The target is a C_GCAxxG_C_C family protein.

Target sequence: MNKVESAVFSFNNGFNCCQSVLLAYCQEFSLDSQVASRLSTGFGGGMGRMAGVCGAVTGAFMVLGLKYGNMRAEDNEPKQKTRELVRKFAEKFKARNDSIACKDILGYDISTPQGLKTAREEALFSKLCPKFVQDAAEILEEMLRD

Starting binder sequence: GKKKISEDDKGYDLKELKDAIHILKIFLLANVDGDEIQAIEKKYGKTNKVKAIKDLVKLMVKNKVDEKKVENLVKFLRKHFSDKAVKIVEDTL

In silico complex, binder last:
């Protein structure tokens, strides 16, 4: 079972995009799965359903932080490397999906009652979000090997 | 030194068993109290992966997780895991 399949499995079992990506990696970094799930809860719907950055993208940013992030405030090299990797991830995700923003990649602004209603009626979360989760995990798998 | 792996795990692909435990944990996080999941992982997750799998499946049965969800879980396991590993789950259900 690879990380991509694990992330999509989580999404298909009711976790949001951010939870799904983070849960696929939490064991590798000794992060408790319940802590990972709770920490990432609020990043669904482009962060609190504000239709901002896609949860699959913010989940990937958390994974990059787990591997490369600085533990000490004065450690500038890990801080700079992590920022570079976050930017690189975002560019790779945009190349596949044109944007990192929830409203752009769904085509509706779910922060509005009308946008949310339409997204639910057309089942956009089940139709489109598995692809975003898959893309994020695939990009992470490429980048974490480097 | 101490033995780190139970006789129960011999003959299995340990990475495969670890992956199966991970999938079962994710499935159960949606359906049962996380404290029970953590207790099983702490007790057996490193030393007896077969027992960890069995106890996670027993937890699923004890909590009467929806039969259609369990059926879909087993279908997913058959697609991604060896017959030998899936048999641990099927025999415990």
């Amino acid at each position: 079972m690879n990380k991509v399949e694990s992330a999509v499995f989580s999404f298909n079992n009711g976790f949001n995009c951010c939870q799904s990506v983070l849960l696929a990696y939490c064991q590798e970094f000794s992060l408790d799965s319940q802590v990972a799930s709770r920490l990432s809860t609020g990043f669904g719907g482009g962060m609190g359903r504000m239709a901002g950055v896609c949860g699959a993208v913010t989940g990937a940013f958390m994974v990059l932080g787990l591997k490369y992030g600085n533990m000490r405030a004065e450690d500038n090299e890990p801080k700079q490397k992590t920022r570079e990797l976050v930017r690189k991830f975002a560019e790779k995700f945009k190349a596949r999906n044109d944007s990192i923003a929830c409203k752009d990649i769904l085509g509706y602004d779910i922060s509005t009652p009308q946008g949310l209603k339409t997204a639910r009626e057309e089942a956009l979360f089940s139709k489109l979000c598995p692809k975003f989760v898959q893309d994020a995990a695939e990009i992470l798998e490429e980048m974490l090997r480097d | 030194g101490k033995k780190k792996i139970s006789e129960d795990d011999k003959g299995y692909d340990l990475k495969e068993l670890k992956d199966a435990i991970h999938i079962l944990k994710i499935f159960l996080l949606a359906n049962v109290d996380g404290d029970e999941i953590q207790a099983i992982e702490k007790k057996y997750g490193k030393t007896n992966k077969v027992k960890a799998i069995k106890d996670l499946v027993k937890l699923m049965v004890k909590n009467k997780v929806d039969e259609k969800k369990v059926e879909n879980l087993v279908k997913f396991l058959r697609k991604h895991f060896s017959d030998k590993a899936v048999k641990i789950v099927e025999d415990t259900l």

Every structure and every effect on binding described here is computed, not measured.

How does I23W/D35K/L73M compare with the start? Binder I23 rests against target M1 and F9, binder L73 against F9, and binder D35 grazes target Q34.

Prediction: It ranks about the same, so the start remains the parent sequence. W23 adds target S6 to its contacts, M73 only brushes F9, and K35 has no lasting partner. With nearby contacts both made and lost, gains and losses may cancel.

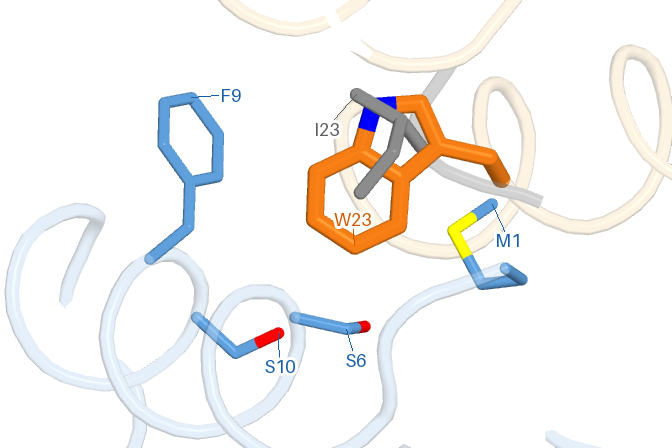
I23W beside target M1, S6, F9 and S10, with the old side chain gray, the new one orange and target residues blue. Throughout, dashed lines are the polar contacts of just the one model drawn; the text counts only contacts that most of the models share.

What does K15G/K18E/G34L do? Binder K15 and K18 skim target M1 and Q27 respectively, and the backbone of binder G34 hydrogen-bonds to target Q34.

Prediction: The ranking is essentially unchanged, and the parent sequence stays. G15 leaves the target, E18 still skims Q27, and L34 lies against Q34, perhaps compensating for the lost hydrogen bond.

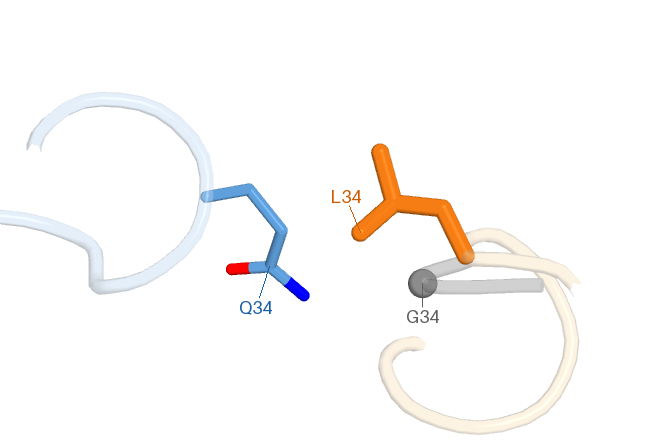
G34L beside target Q34.

What follows from H80N? In the binder's fourth helix, H80 leans on target M1 and E5.

Prediction: This candidate is a better predicted binder and becomes the parent sequence. N80 hydrogen-bonds to E5, and binder D19 gains a hydrogen bond to target Q27, while binder H22 loses its bonds to target S6 and Q27. The smaller amide may let the helices settle more favorably.

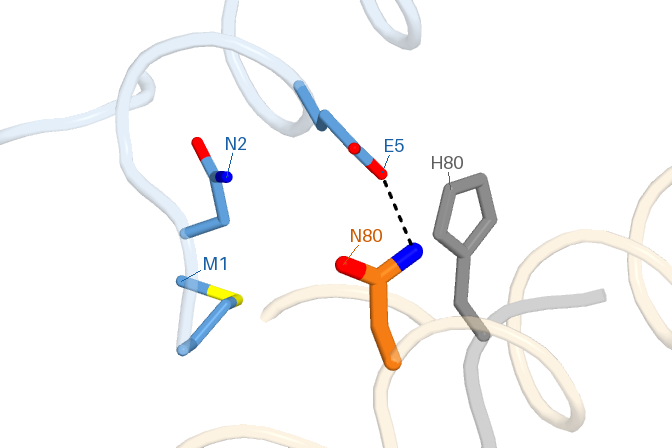
H80N near target M1, N2 and E5.

How does I26E/L73A fare? Binder I26, in the first helix, sits against target F9, S10 and F15, and binder L73 also meets F9.

Prediction: It ranks far worse and is dropped. No reliable bound arrangement emerges. A charge beside aromatic rings and a shortened hydrophobic side chain could both be costly.

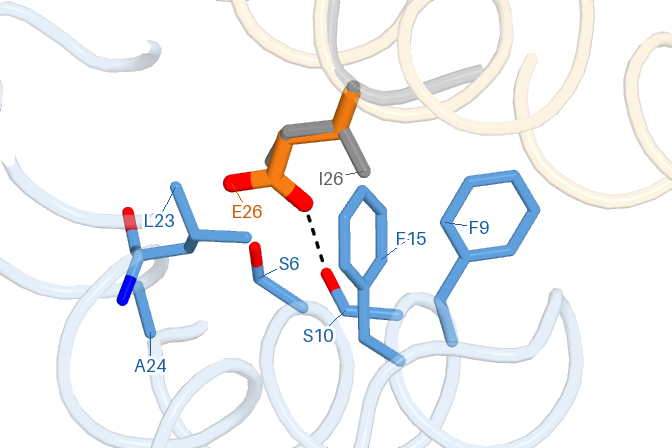
I26E among target S6, F9, S10, F15 and L23.

What is the effect of K79G? Binder K79, in the fourth helix, lies along target E5 and forms a salt bridge with it.

Prediction: The candidate ranks level with the parent sequence, which is kept. G79 makes no lasting contact, suggesting that the salt bridge contributes little.

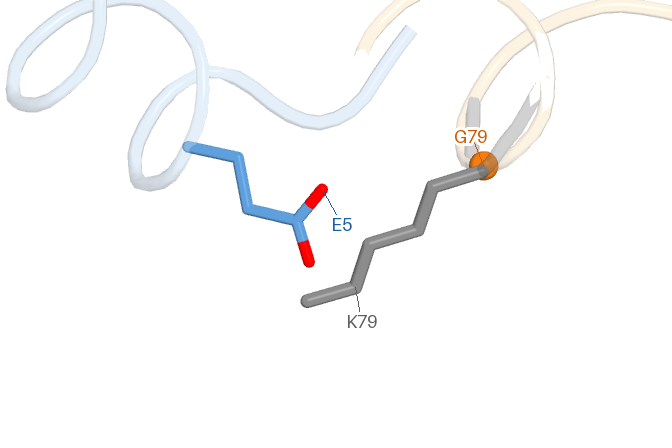
K79G beside target E5.

Where does I26Q rank? Binder I26 contacts target F9, S10 and F15.

Prediction: It is a poorer predicted binder and is set aside. Q26 hydrogen-bonds to target S10 and the backbone of target L23 but leaves both rings, and binder I23 also loses F9. The polar bonds apparently cannot repay the lost hydrophobic packing.

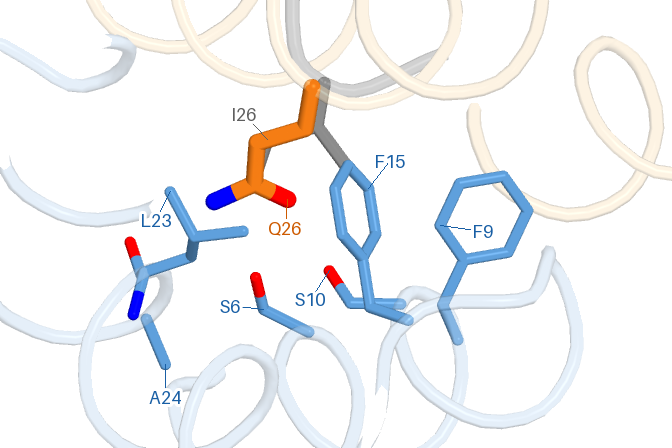
I26Q among target F9, S10, F15 and L23.

What happens with V32G/Q38E? Binder V32, in a loop, has no consistent target contact, while binder Q38, in the second helix, rests on target Q34.

Prediction: The pair ranks better, and both mutations enter the parent sequence. Neither new residue holds a target contact, so the contacts do not explain the gain.

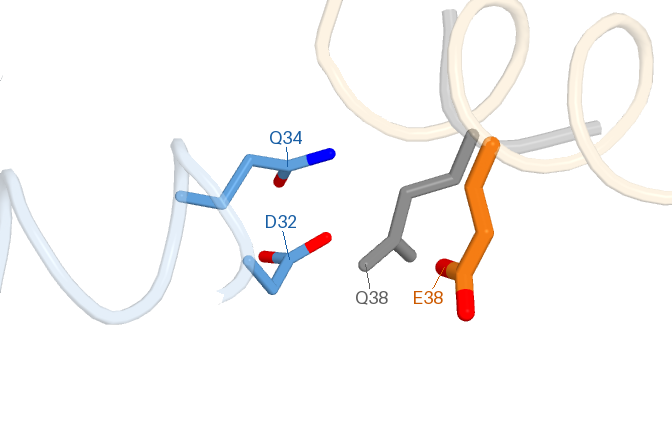
Q38E near target D32 and Q34.

How does I23F compare? Binder I23, in the first helix, touches target M1 and F9.

Prediction: It ranks worse, so I23 stays. F23 keeps both partners, but binder D19 loses M1 and binder I26 loses F9. The ring may unsettle its neighbors, though size alone is an unlikely cause, since the candidate carrying W23 held its rank.

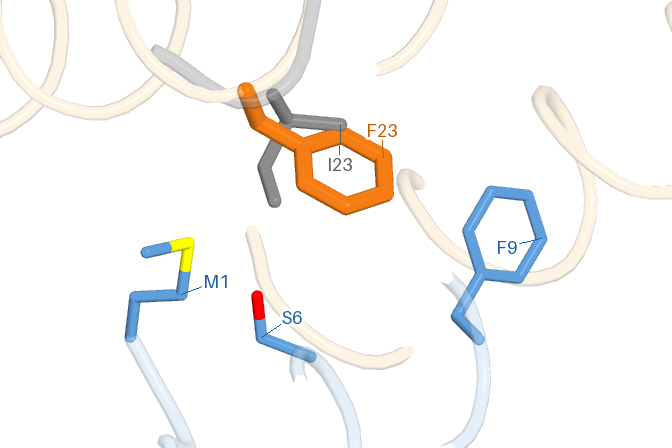
I23F beside target M1, S6 and F9.

What comes of K18T/N80H? Binder K18 now lies against target Q27, and binder N80 hydrogen-bonds to target E5.

Prediction: The result is a poorer predicted binder and is not kept. T18 only grazes Q27, and binder D19 and H22 lose their contacts with it. H80 meets target M1 and still hydrogen-bonds to E5, so that bond alone is unlikely to explain the earlier preference for asparagine. The weakened contact around Q27 may matter more.

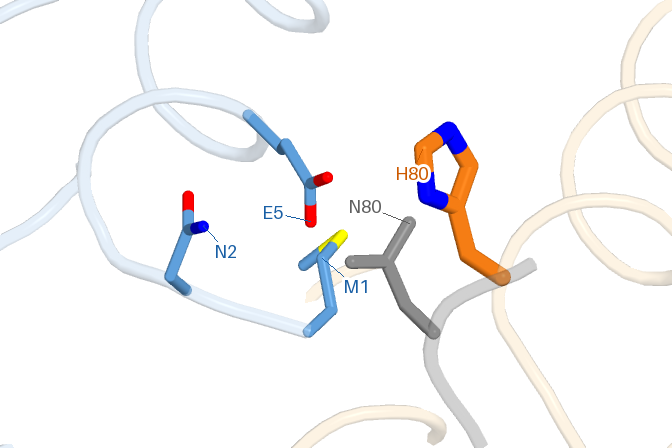
N80H near target M1, N2 and E5.

What does F76S do? From the fourth helix, binder F76 spans target E5, S6 and F9.

Prediction: This single mutation ranks far worse and is discarded. S76 scarcely reaches target M1 and F9, and binder D19 loses its hold on target M1 and Q27. The large ring probably helps seat both helices.

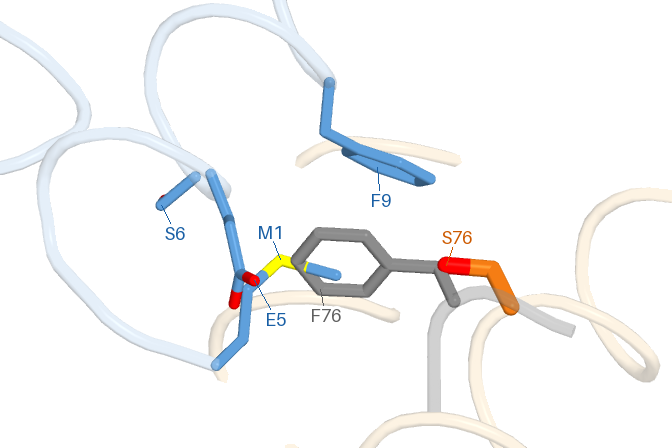
F76S among target M1, E5, S6 and F9.

How does L73F/K79Q fare? Binder L73 meets target F9, and binder K79 pairs with target E5.

Prediction: It ranks worse, leaving the parent sequence in place. F73 still meets F9, Q79 gives up the salt bridge, and binder F76 loses target S6. Because K79G made little difference, crowding by F73 is the likelier cause, though it is not tested alone.

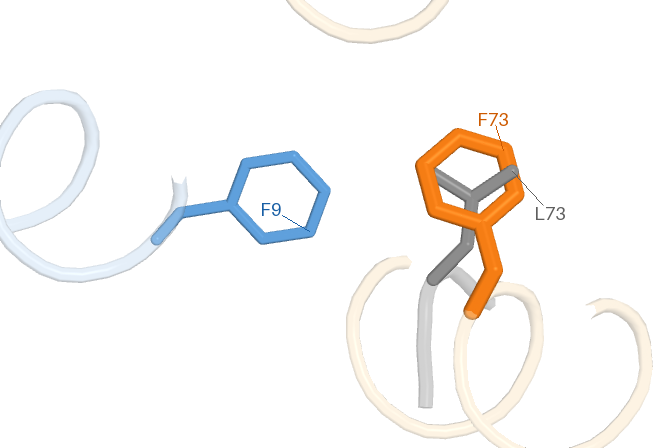
L73F beside target F9.

Where does D19K/F27V/L73V rank? Binder D19 rests on target M1 and hydrogen-bonds to its backbone and to target Q27. Binder F27 and L73 both contact target F9.

Prediction: It is a far poorer predicted binder and goes no further. The binder cannot be placed on the target with confidence. The reversed charge, the smaller side chains around F9, or both may be responsible.

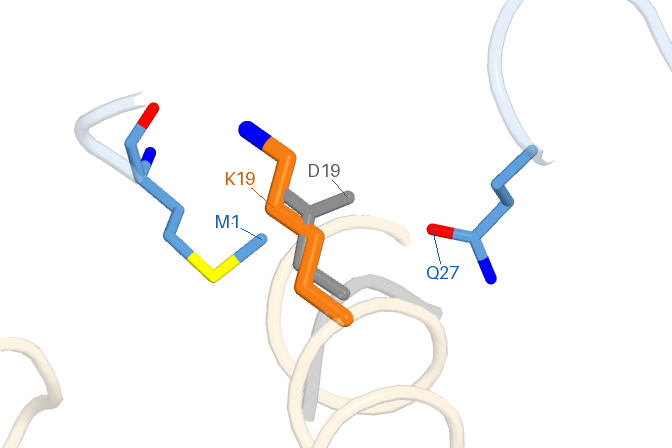
D19K near target M1 and Q27.

What follows from L29P/L73R/F76D? Binder L29 touches target Q34, binder L73 touches target F9, and binder F76 covers target E5, S6 and F9.

Prediction: The candidate ranks far worse and is rejected, with no dependable model of the complex. Proline may distort the first helix, and two charged side chains probably suit the surface around F9 poorly.

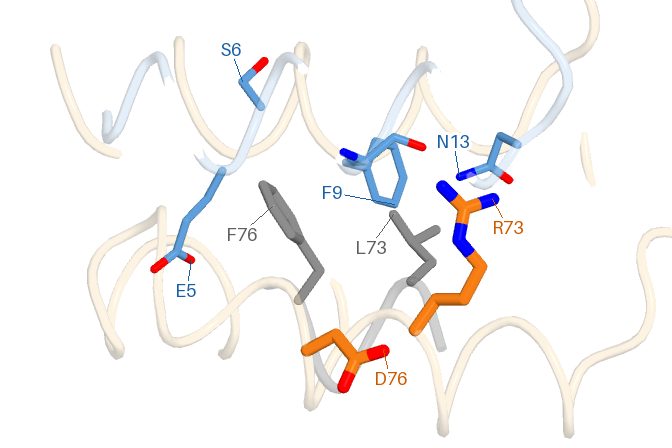
F76D and L73R, laid onto the earlier design's pose, near target E5, S6, F9 and N13.

What is the effect of D33L? Binder D33, in the second helix, has no regular partner on the target.

Prediction: It ranks better and joins the parent sequence. L33 has no such partner either, so any benefit is presumably indirect, perhaps from leucine's greater tendency to form a helix or the removal of a negative charge.

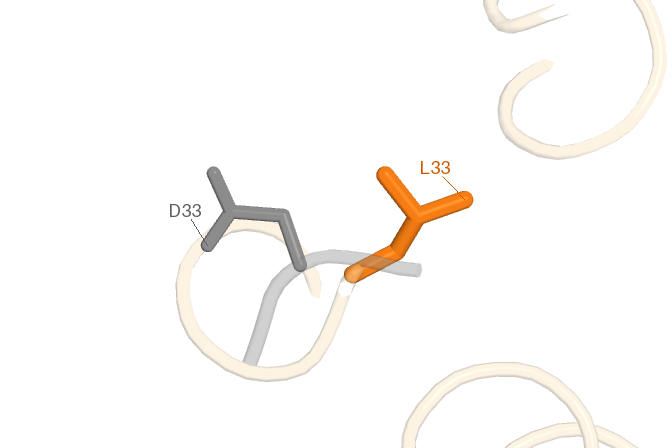
D33L, with no target residue close enough to be drawn.

What happens with A30E/L73D/F76Y? Binder A30 sits against target N13 and F15. Binder L73 and F76 share target F9, with F76 also reaching target E5 and S6.

Prediction: A far poorer predicted binder results, and the parent sequence stands. Its placement on the target is uncertain. Two carboxylates facing aromatic rings are a plausible cause, and the effect of Y76 cannot be separated from theirs.

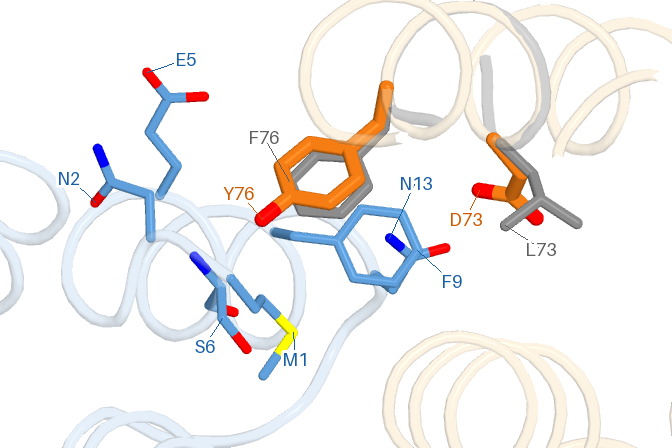
F76Y and L73D, laid onto the earlier design's pose, near target M1, E5, S6, F9 and N13.

How does F76K compare? The ring of binder F76 lies across target E5, S6 and F9.

Prediction: It ranks far worse, so F76 is retained. K76 keeps only F9 and forms no salt bridge with E5, while binder D19 loses packing against target M1 and its bond to target Q27. A flexible, charged chain seems unable to replace the ring's broad surface.

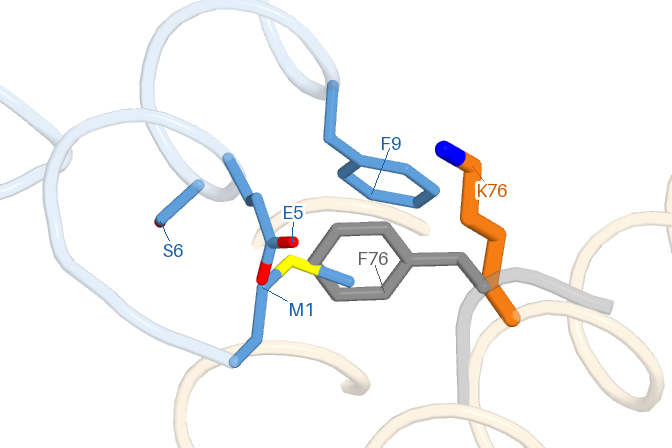
F76K among target M1, E5, S6 and F9.

What comes of I23H/I37A/E38Q? Binder I23 contacts target M1 and F9, binder I37 brushes target Q34, and binder E38 has no lasting partner.

Prediction: This is a better predicted binder, and all three mutations are carried forward. H23 keeps M1 and F9 and adds packing and a hydrogen bond to target S6. A37 leaves the target, while binder Q38 and D35 hydrogen-bond to target D32 and Q34 respectively. These bonds may outweigh lost packing, including that of binder F27 on F9, but no single mutation can take the credit.

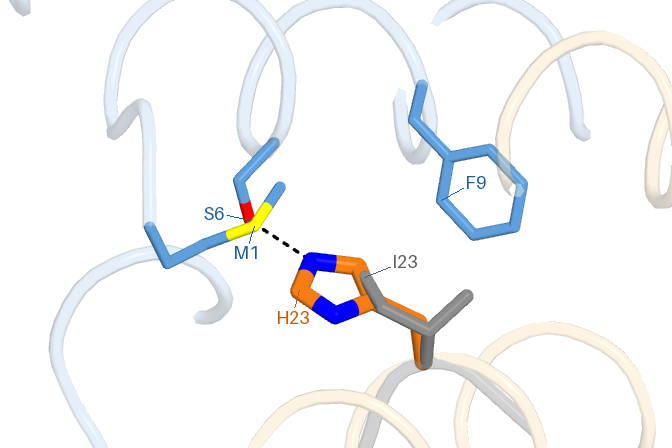
I23H beside target M1, S6 and F9.

What does E7D do? Binder E7 lies in a loop without a consistent target contact.

Prediction: It ranks about the same and is not adopted. D7 keeps the charge and likewise stays off the target, which probably explains the tie.

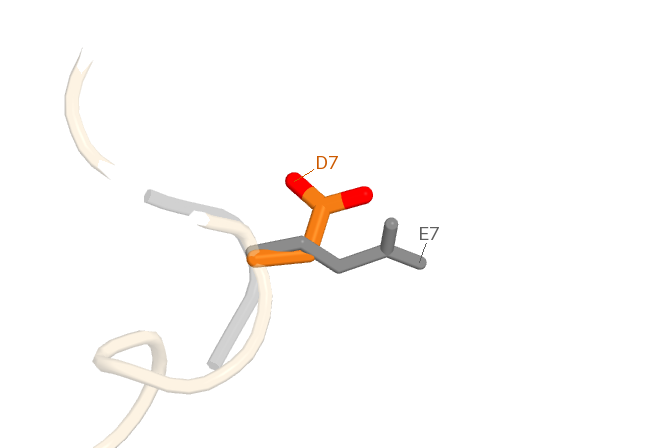
E7D, with no target residue near enough to be shown.

The best design overall is the start with I23H/V32G/D33L/I37A/H80N. It is a far better predicted binder than the start, with a confidently modelled interface.

Final binder sequence: GKKKISEDDKGYDLKELKDAIHHLKIFLLANGLGDEAQAIEKKYGKTNKVKAIKDLVKLMVKNKVDEKKVENLVKFLRKNFSDKAVKIVEDTL

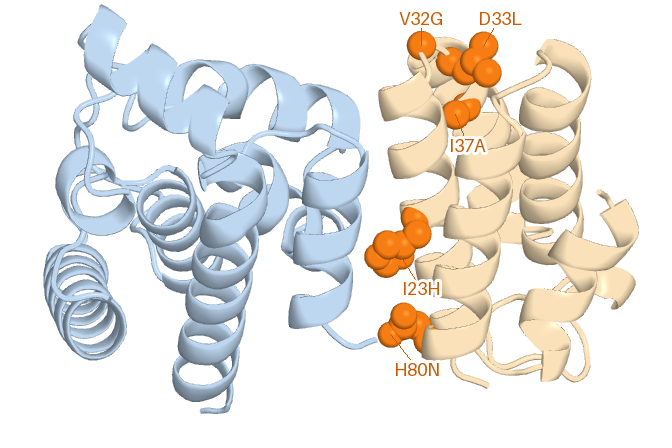
The whole final complex, with the target pale blue, the binder pale orange and side chains that differ from the start as orange spheres.

The predictions favor a binder whose first and fourth helices cover target M1, F9 and F15 with largely nonpolar surface. The clearest preferences on the binder are a broad aromatic ring at 76 and a hydrophobic side chain such as isoleucine at 26. Leucine at 73 and alanine at 30 also seem to suit this patch, though that evidence comes from combined mutations.

Around this core, they favor polar binder residues that fit without displacing it: D19 toward target Q27, H23 toward target S6, D35 and Q38 toward target Q34 and D32, and asparagine over histidine at 80. Off the interface, leucine is preferred to aspartate at binder position 33, while the salt bridge from binder K79 appears dispensable. The changes to avoid are serine or lysine at 76, phenylalanine at 23, charges facing the target's aromatic rings, and trading the packing at 26 for hydrogen bonds.